The target was an AraC/XylS-type helix-turn-helix domain-containing protein from Streptomycetaceae. Its site was a mostly helical surface, with hydrophobic Ile152, Phe155, Leu159, Leu176, Phe177 and Leu184 lying among small residues such as Gly162, Gly179, Ser180 and Gly183.

Target sequence: MLVLSQSRSHSTESVSAGRAPDGCGTVQIVRSHDEELRDTTRCRRFGEISVRLVAGGPAELVRPARLIDPGCPGVLRVIRPLAGEALLWQDGRHATVRSPELICLDSSRPFKLVMPQPFRLVEAVVTHRSMGLTTADAARLTARPWCGEQGIAAFMSTLLGGFQRHGDEIETAFDLFGGSIVGLAAALFAERMRSAVAEPDAARQSLMLHIQAYVRERLADPELTPSLVAKRYNVSLRYLQKMFREHGTSPARWIRDERLARCRCELSDPRLEHLPVALIGERAGLYGASHFSRLFRDRYGVTPREFRREKVTG

Starting minibinder, 63 residues: SSDIFERQLKELEFLIKFAVENGVKFNGKPITEEDLEEFIKLYRKAGSKSNILSAFLKYLEKL

Predicted complex (target, then binder):
């Protein structure tokens, strides 16, 4: 069930926030002005898991980091569309899913979920804890479809589809249905975890971590560019760009976002309250007050000066 | 323990009955209740301690 609330935004887009029933916070709903979201939900809890049936008109659901509750438990949603399609972006990947395919979404981390047409879907909601997964494990599962007609995924897809048809009858076998969903989800995730270990290059993962650490230590350096990073690590610029593209970004965009994140942190630091906004930008390698203000607003929706003023209430 | 095994067995039986009723195939082969019965005999005889669902899925792969 989505709970909608209206919030003011700049520009032409309609933005509202709704409390999501996943226990992880709110979700920002962005859609064209031509459609109203109509949400019909059946939800059944089976011990520590739940299964939901959701339907509506076209919508785009966005959860940036700021809309995630600080105490959010790790929550995964295994989604099967019944009608229409869904497009998921999370953890640097994106994919489209249609019946009888399955896809996993982690509600405890930023995501975008788009239903471009009227839709119906069913989803099983489980915790990282109930599946024995760390946050890093869960990040390997997200936005990677399962076929839904082969192997373990066929069982899971069929069982979820049955929830639509047999919802009331399933209540009489509540413990067995819930236990089956938990067992299948665990098996599905375990299968993918073995495959994911074989598929990701351990050397490439190590390289990504080293690059991120190097950049974070040198954000203030105006000479820090994607070309410099590629040279430092003996890779082509094209390879570096491909590596970041697989994570949904580019080296240049990632560096800029890291600089803005540093600025956001320093604007919240009471010990730096006396520093002009422009100097906060320069400390992170973003020169030019107007330029810094525009980038910060594009990323966070407010100017650096507005952000710091609002923080003063804490 | 035997309580955990009996619960897991009931869950597997529910799943397979549901799968048969809905025409689920595993790697192109129909699933039958006889497949489950044969598996259970082999699983008990082997004295296996592995997860029963995982073991059944491996059994299906070999058919």
């Amino acid at each position: 069930m989505l709970v909608l609330s209206q919030s003011r935004s700049h520009s032409t887009e309609s933005v509202s926030a709704g409390r999501a029933p996943d226990g992880c916070g709110t979700v920002q709903i962005v859609r064209s002005h031509d459609e109203e979201l109509r949400d019909t939900t059946r939800c059944r809890r089976f011990g520590e898991i739940s299964v939901r049936l959701v339907a509506g008109g076209p919508a785009e659901l966005v959860r940036p980091a700021r809309l995630i509750d600080p105490g959010c438990p790790g929550v995964l949603r295994v989604i099967r569309p019944l009608a229409g399609e869904a497009l998921l972006w999370q953890d640097g990947r994106h994919a489209t899913v249609r019946s009888p395919e399955l896809i996993c979404l982690d509600s405890s981390r930023p995501f975008k979920l788009v239903m471009p047409q009227p839709f119906r879907l069913v989803e099983a909601v489980v915790t990282h804890r109930s599946m024995g997964l760390t946050t890093a494990d869960a990040a390997r599962l997200t936005a990677r479809p399962w076929c839904g007609e082969q192997g373990i995924a066929a069982f899971m897809s069929t069982l979820l589809g049955g929830f639509q048809r047999h919802g009331d009858e399933i209540e009489t076998a509540f413990d067995l249905f819930g236990g089956s969903i938990v067992g299948l989800a665990a098996a599905l995730f375990a299968e993918r975890m073995r495959s994911a270990v074989a598929e990701p290059d351990a050397a490439r993962q190590s390289l990504m971590l080293h690059i991120q650490a190097y950049v974070r230590e040198r954000l203030a350096d105006p000479e820090l560019t994607p070309s410099l990073v590629a040279k430092r690590y003996n890779v082509s610029l094209r390879y570096l760009q491909k590596m970041f593209r697989e994570h949904g970004t580019s080296p240049a965009r990632w560096i800029r976002d890291e600089r803005l994140a540093r600025c956001r942190c320093e604007l919240s630091d009471p010990r730096l309250e006396h520093l002009p906004v422009a100097l906060i930008g320069e400390r992170a390698g973003l020169y030019g007050a107007s330029h810094f203000s525009r980038l910060f607003r594009d990323r966070y929706g407010v100017t650096p000066r507005e952000f710091r003023r609002e923080k003063v209430t804490g | 323990s035997s309580d955990i095994f009996e619960r897991q067995l009931k869950e597997l039986e529910f799943l397979i009955k549901f799968a048969v009723e809905n025409g689920v195939k595993f790697n192109g082969k129909p699933i039958t209740e006889e497949d489950l019965e044969e598996f259970i005999k082999l699983y008990r005889k082997a004295g296996s301690k592995s997860n029963i669902l995982s073991a059944f899925l491996k059994y299906l792969e070999k058919l």

The binder met this surface with helix 1, the following loop and helix 3, and served as the first baseline. All structures and binding outcomes here were computed, with no affinity measurements behind them.

## Mutant 1

Replacing binder Phe26 with Pro and Leu53 with Glu gave what was expected to be a much weaker binder. Loop residue Phe26 had rested on target Gly151 and Phe155, and Leu53, in helix 3, on Gly183 and Leu184. The mutant could not be placed reliably, perhaps because of the stiffened loop or a charge against nonpolar surface.

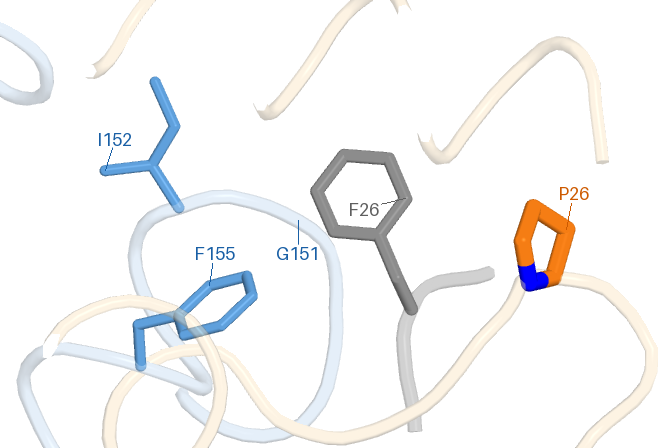
Phe26 to Pro overlaid on the earlier pose near target Gly151, Ile152 and Phe155, with the old side chain gray, the new orange and target residues blue. Each close-up shows one of several predicted models, with close polar atoms joined by dashes; the text follows the consensus of the predictions, so the two can differ.

## Mutant 2

With Phe14 to Leu and Phe26 to Tyr, a weaker binder was expected. In helix 1, Phe14 had spanned target Ala173, Leu176 and Phe177, whereas the smaller Leu reached only Leu176. Tyr26 added target Ile152, but binder Leu57 lost it, and Glu11 lost both its contact with Gly179 and its backbone hydrogen bond to Ser180.

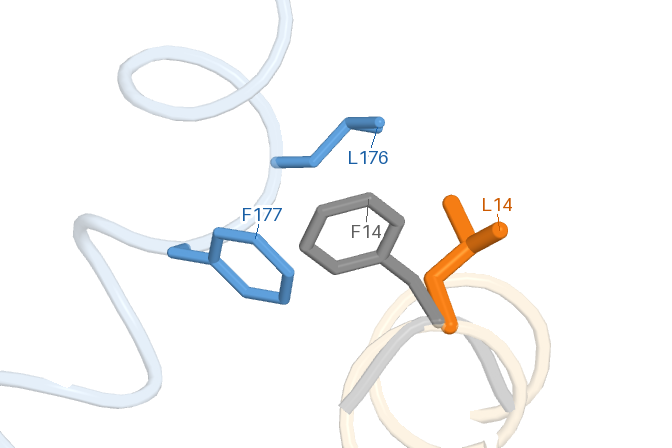
Phe14 to Leu near target Leu176 and Phe177, with the old binder overlaid on the new pose.

## Mutant 3

Lys10 to Leu, Glu11 to Asn and Asn27 to Leu were together predicted to weaken binding greatly. Binder Lys10 and Asn27 had only grazed the target, while Glu11 had lain against Leu176 and Gly179. Shortening Glu11 was therefore a plausible cause, although no dependable pose emerged.

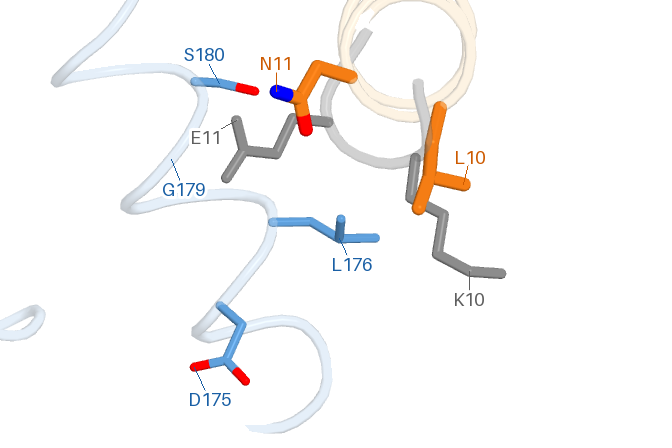
Glu11 to Asn and Lys10 to Leu near target Asp175, Leu176, Gly179 and Ser180.

## Mutant 4

The mutant carrying Glu11 to Ser and Ala19 to Arg was expected to bind much more weakly. Its placement was uncertain. Ser may have been too short to cover target Leu176, and a long, charged Arg may not have fitted where Ala19 had sat against target Phe155.

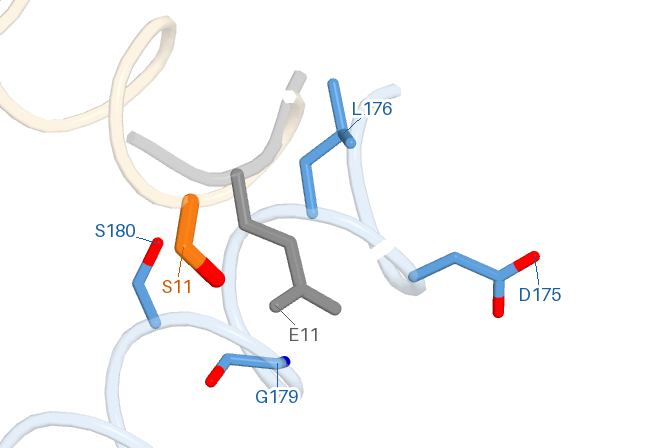
Glu11 to Ser overlaid on the earlier pose near target Leu176, Gly179 and Ser180.

## Mutant 5

Phe18 to Leu, Phe26 to Tyr and Leu57 to Phe left expected binding about unchanged, and the baseline stayed. In helix 1, Leu18 kept target Thr158 and Leu159 but gave up Gly162 and His166. Tyr26 lost Phe155, and Phe14 lost Ala173. In helix 3, Phe57 added target Leu184 to Ile152 and Phe155, possibly offsetting those losses.

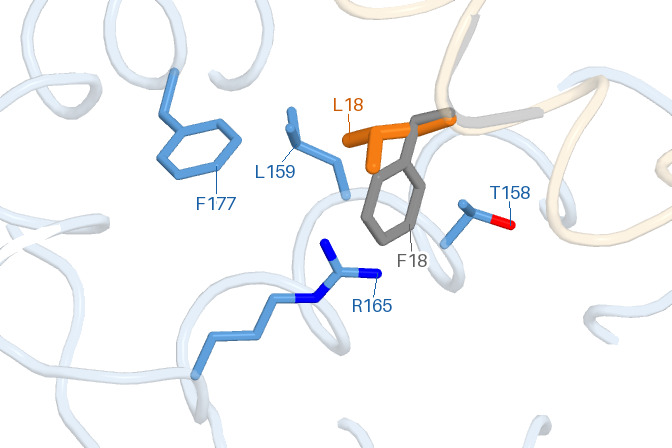
Phe18 to Leu near target Thr158, Leu159 and Arg165, with the old binder overlaid on the new pose.

## Mutant 6

A much weaker binder was expected from Glu11 to Asp, Phe14 to Ser and Val24 to Thr. No reliable pose was found. Asp shortened the side chain facing target Leu176, Ser removed the ring beside Phe177, and Thr brought a hydroxyl to the loop's contact with Ala154, Phe155 and Thr158. Each could have reduced nonpolar packing.

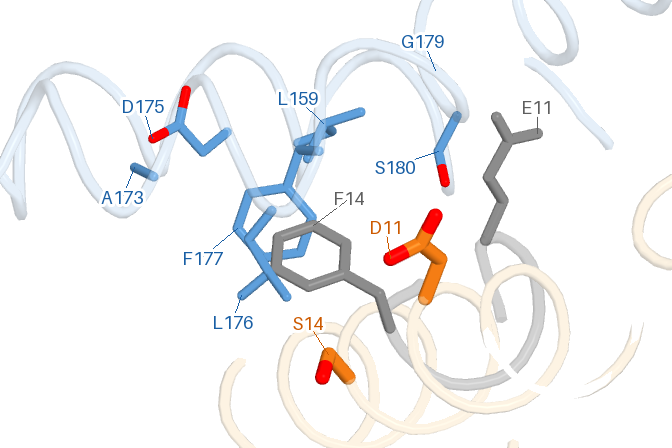
Glu11 to Asp and Phe14 to Ser near target Ala173, Leu176, Phe177 and Ser180.

## Mutant 7

Phe18 to Ala with Ile31 to Leu was predicted to make a weaker binder, and its pose was unresolved. Ala could hardly cover the stretch from target Thr158 to His166 as Phe18 had. That seemed a larger disturbance than reshaping loop residue 31 beside target Phe155, though neither was tested alone.

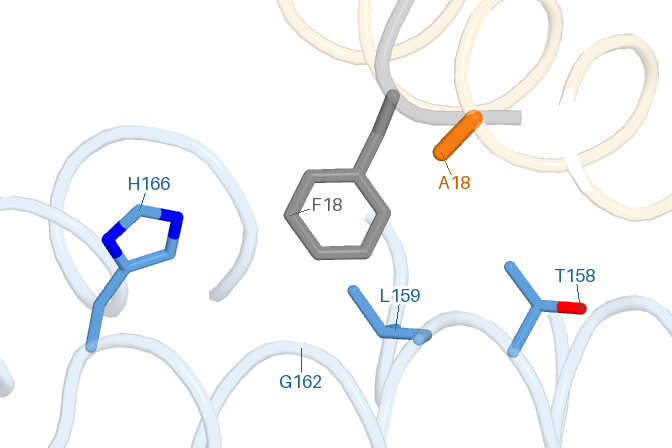
Phe18 to Ala near target Thr158, Leu159, Gly162 and His166.

## Mutant 8

Combining Phe18 to Tyr and Leu57 to Asp lowered the expected binding strength. The model settled on no clear arrangement. Asp put a charge where Leu57 had met hydrophobic target Ile152 and Phe155, a likely penalty that obscured any effect of the hydroxyl at binder position 18.

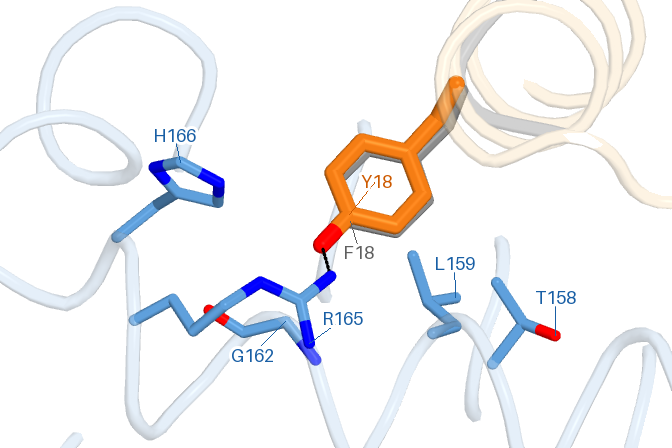
Phe18 to Tyr near target Thr158, Leu159, Gly162, Arg165 and His166.

## Mutant 9

After Leu15 to Tyr and Leu53 to Arg, the design was expected to be a far weaker binder. Both leucines had touched target Leu184, and Leu15, in helix 1, also Phe155. Crowding by Tyr or burial of Arg's charge might explain this, but there was no trustworthy pose to inspect.

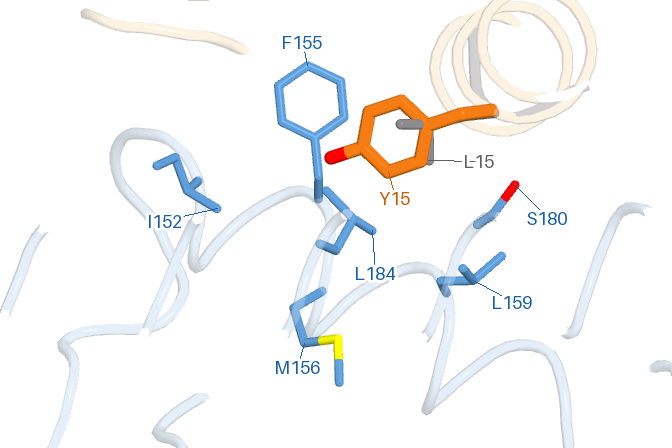
Leu15 to Tyr overlaid on the earlier pose near target Phe155, Leu159 and Leu184.

## Mutant 10

Leu53 to Phe and Leu57 to Phe produced what was expected to be a stronger binder. Both rings kept the leucines' contacts, with Phe53 adding target Ser180 and Phe57 adding Leu184, although binder Leu60 lost Phe155. The broader side chains probably covered this surface more fully. Both were carried into the new baseline.

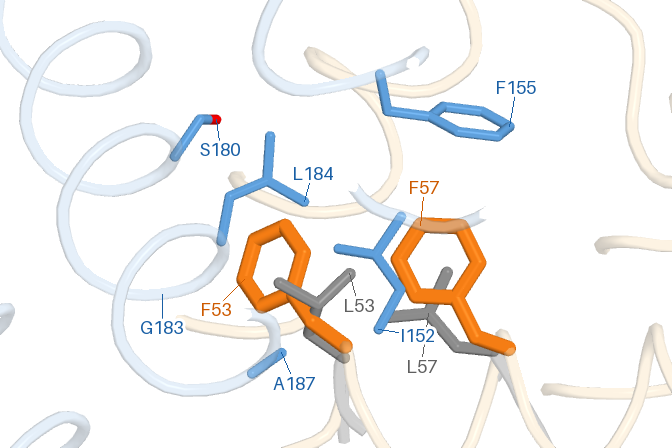
Leu57 to Phe and Leu53 to Phe near target Ile152, Phe155, Ser180 and Leu184, with the old binder overlaid on the new pose.

## Mutant 11

Ile31 to Val, Phe53 back to Leu and Phe57 to Trp were expected to give a much weaker binder. Leu53 gave up target Ser180, while Val31 and Trp57 kept their predecessors' partners. Trp may have fitted less comfortably, but the contacts did little to explain so large a drop.

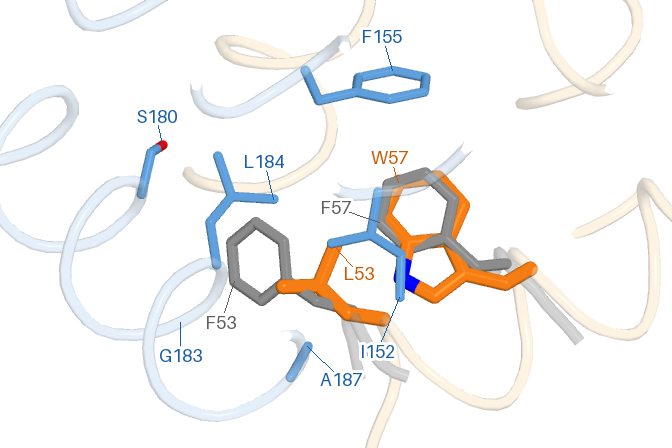
Phe57 to Trp and Phe53 to Leu near target Ile152, Phe155, Ser180 and Leu184.

## Mutant 12

With Asp3 to Ala and Asn51 to Pro, the mutant was expected to be a stronger binder, and it became the baseline. The contacts did not explain this. Position 3 in helix 1 stayed clear of the target, Pro51 lost Asn's hydrogen bond to the target Gly183 backbone, and binder Lys58 came near like-charged Arg194. Proline may have steadied the loop before helix 3.

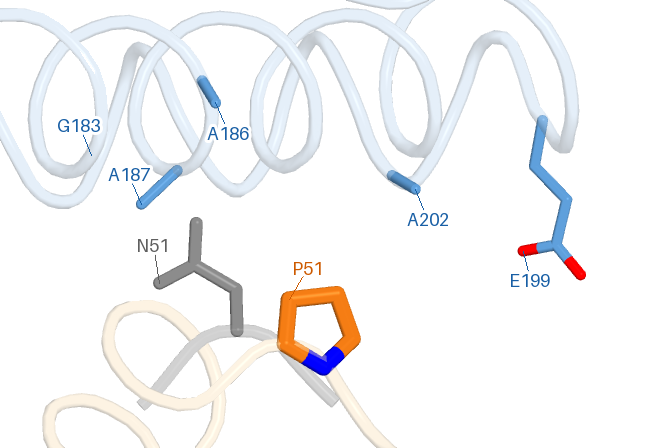
Asn51 to Pro near target Gly183, Ala186 and Ala187.

## Mutant 13

The pairing of Gln8 to Glu and Phe14 to Tyr was expected to yield a weaker binder. Tyr14 retained target Ala173, Leu176 and Phe177, and position 8 in helix 1 made no lasting contact before or after. The contacts left the decline unexplained.

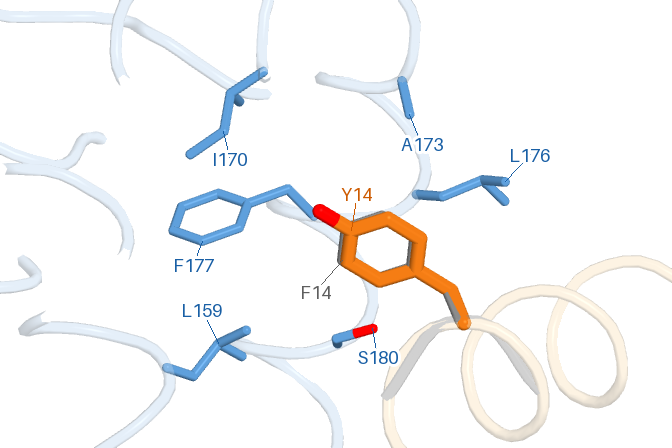
Phe14 to Tyr near target Leu159, Ala173, Leu176 and Phe177.

## Mutant 14

Predicted binding fell sharply with Phe14 to Leu and Glu21 to Ala. Leu14 held target Leu176 and Phe177 but again missed Ala173, while position 21 in helix 1 remained off the interface. Binder Phe18 lost Gly162 and Phe57 gained Ala187. As in mutant 2, Leu seemed to underfill the ring's space.

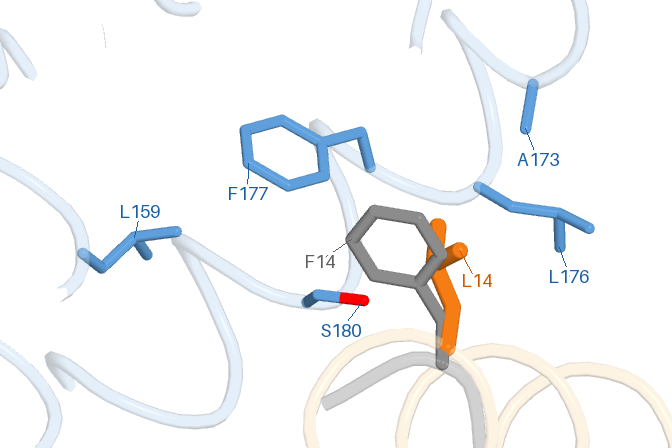
Phe14 to Leu near target Ala173, Leu176 and Phe177.

## Mutant 15

Phe14 to Tyr, Leu15 to Ala and Ile16 to Val made for an expected stronger binder, and all three entered the baseline. Tyr14 added target Leu159 to the ring's existing partners. Ala15 only brushed Phe155, Ser180 and Leu184, position 16 remained marginal, and binder Phe26 lost Phe155. Tyr14 had not reached Leu159 in mutant 13, so trimming its neighbor may have let it settle differently.

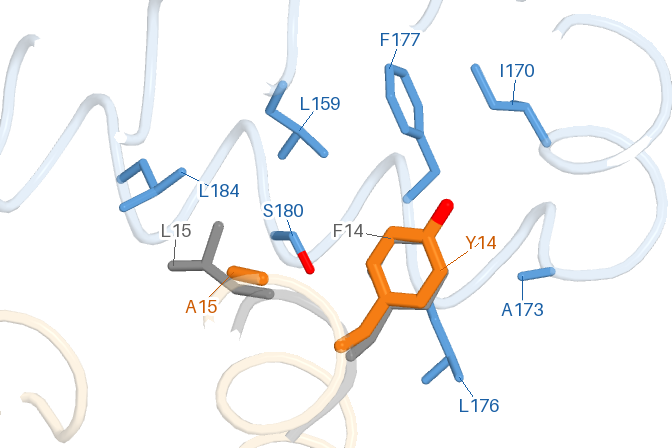
Phe14 to Tyr and Leu15 to Ala near target Leu159, Phe177, Ser180 and Leu184.

## Mutant 16

Glu11 to His with Phe56 to Tyr was expected to be a much weaker binder. Phe56, in helix 3, had made no steady target contact, so suspicion fell on His, whose ring may have fitted poorly against target Leu176 and Gly179. Without a credible pose, this remained an inference.

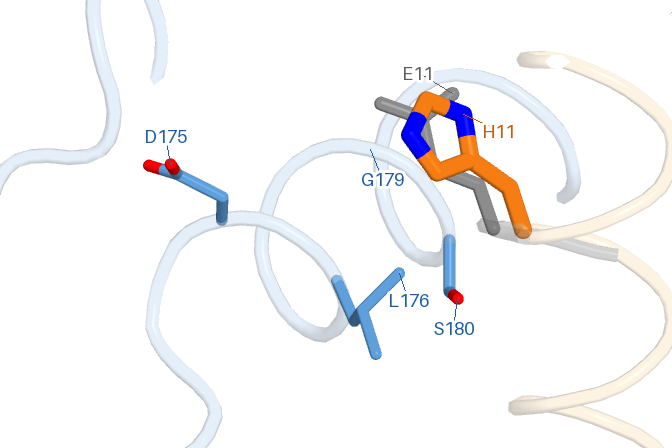
Glu11 to His near target Asp175, Leu176, Gly179 and Ser180.

## What the predictions favored

The best design was mutant 15, expected to be a much stronger binder than the start and modelled with a confident interface. It carried Ala3, Tyr14, Ala15, Val16, Pro51, Phe53 and Phe57.

Final sequence: SSAIFERQLKELEYAVKFAVENGVKFNGKPITEEDLEEFIKLYRKAGSKSPIFSAFFKYLEKL

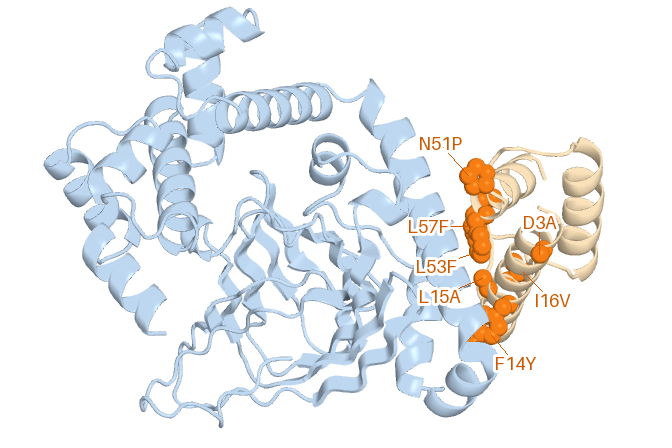
The whole final complex, with the target pale blue, the binder pale orange and side chains differing from the start as orange spheres.

The predictions favored broad aromatic coverage. On helix 1, this meant a ring at binder position 14 against target Ala173, Leu176 and Phe177, with Tyr favored alongside Ala15 and Val16. Phe18 covered target Thr158, Leu159, Gly162 and His166, although Leu was tolerated in one combination. On helix 3, Phe53 and Phe57 together covered the patch around target Leu184. Nonpolar Ala19, Val24 and Ile31 lay against target Phe155, and Asn22 hydrogen-bonded to Arg165.

Binder Glu11 appeared worth keeping beside target Leu176, Gly179 and Ser180, since every mutant replacing it was predicted to bind much more weakly, though always with other replacements present. With the same caveat, the predictions disfavored charges at binder positions 19, 53 and 57, Leu or Ser at 14, Ala at 18 and Trp at 57. Like charges remained between binder Lys58 and target Arg194, and between binder Glu61 and target Glu191, and relieving them went untested.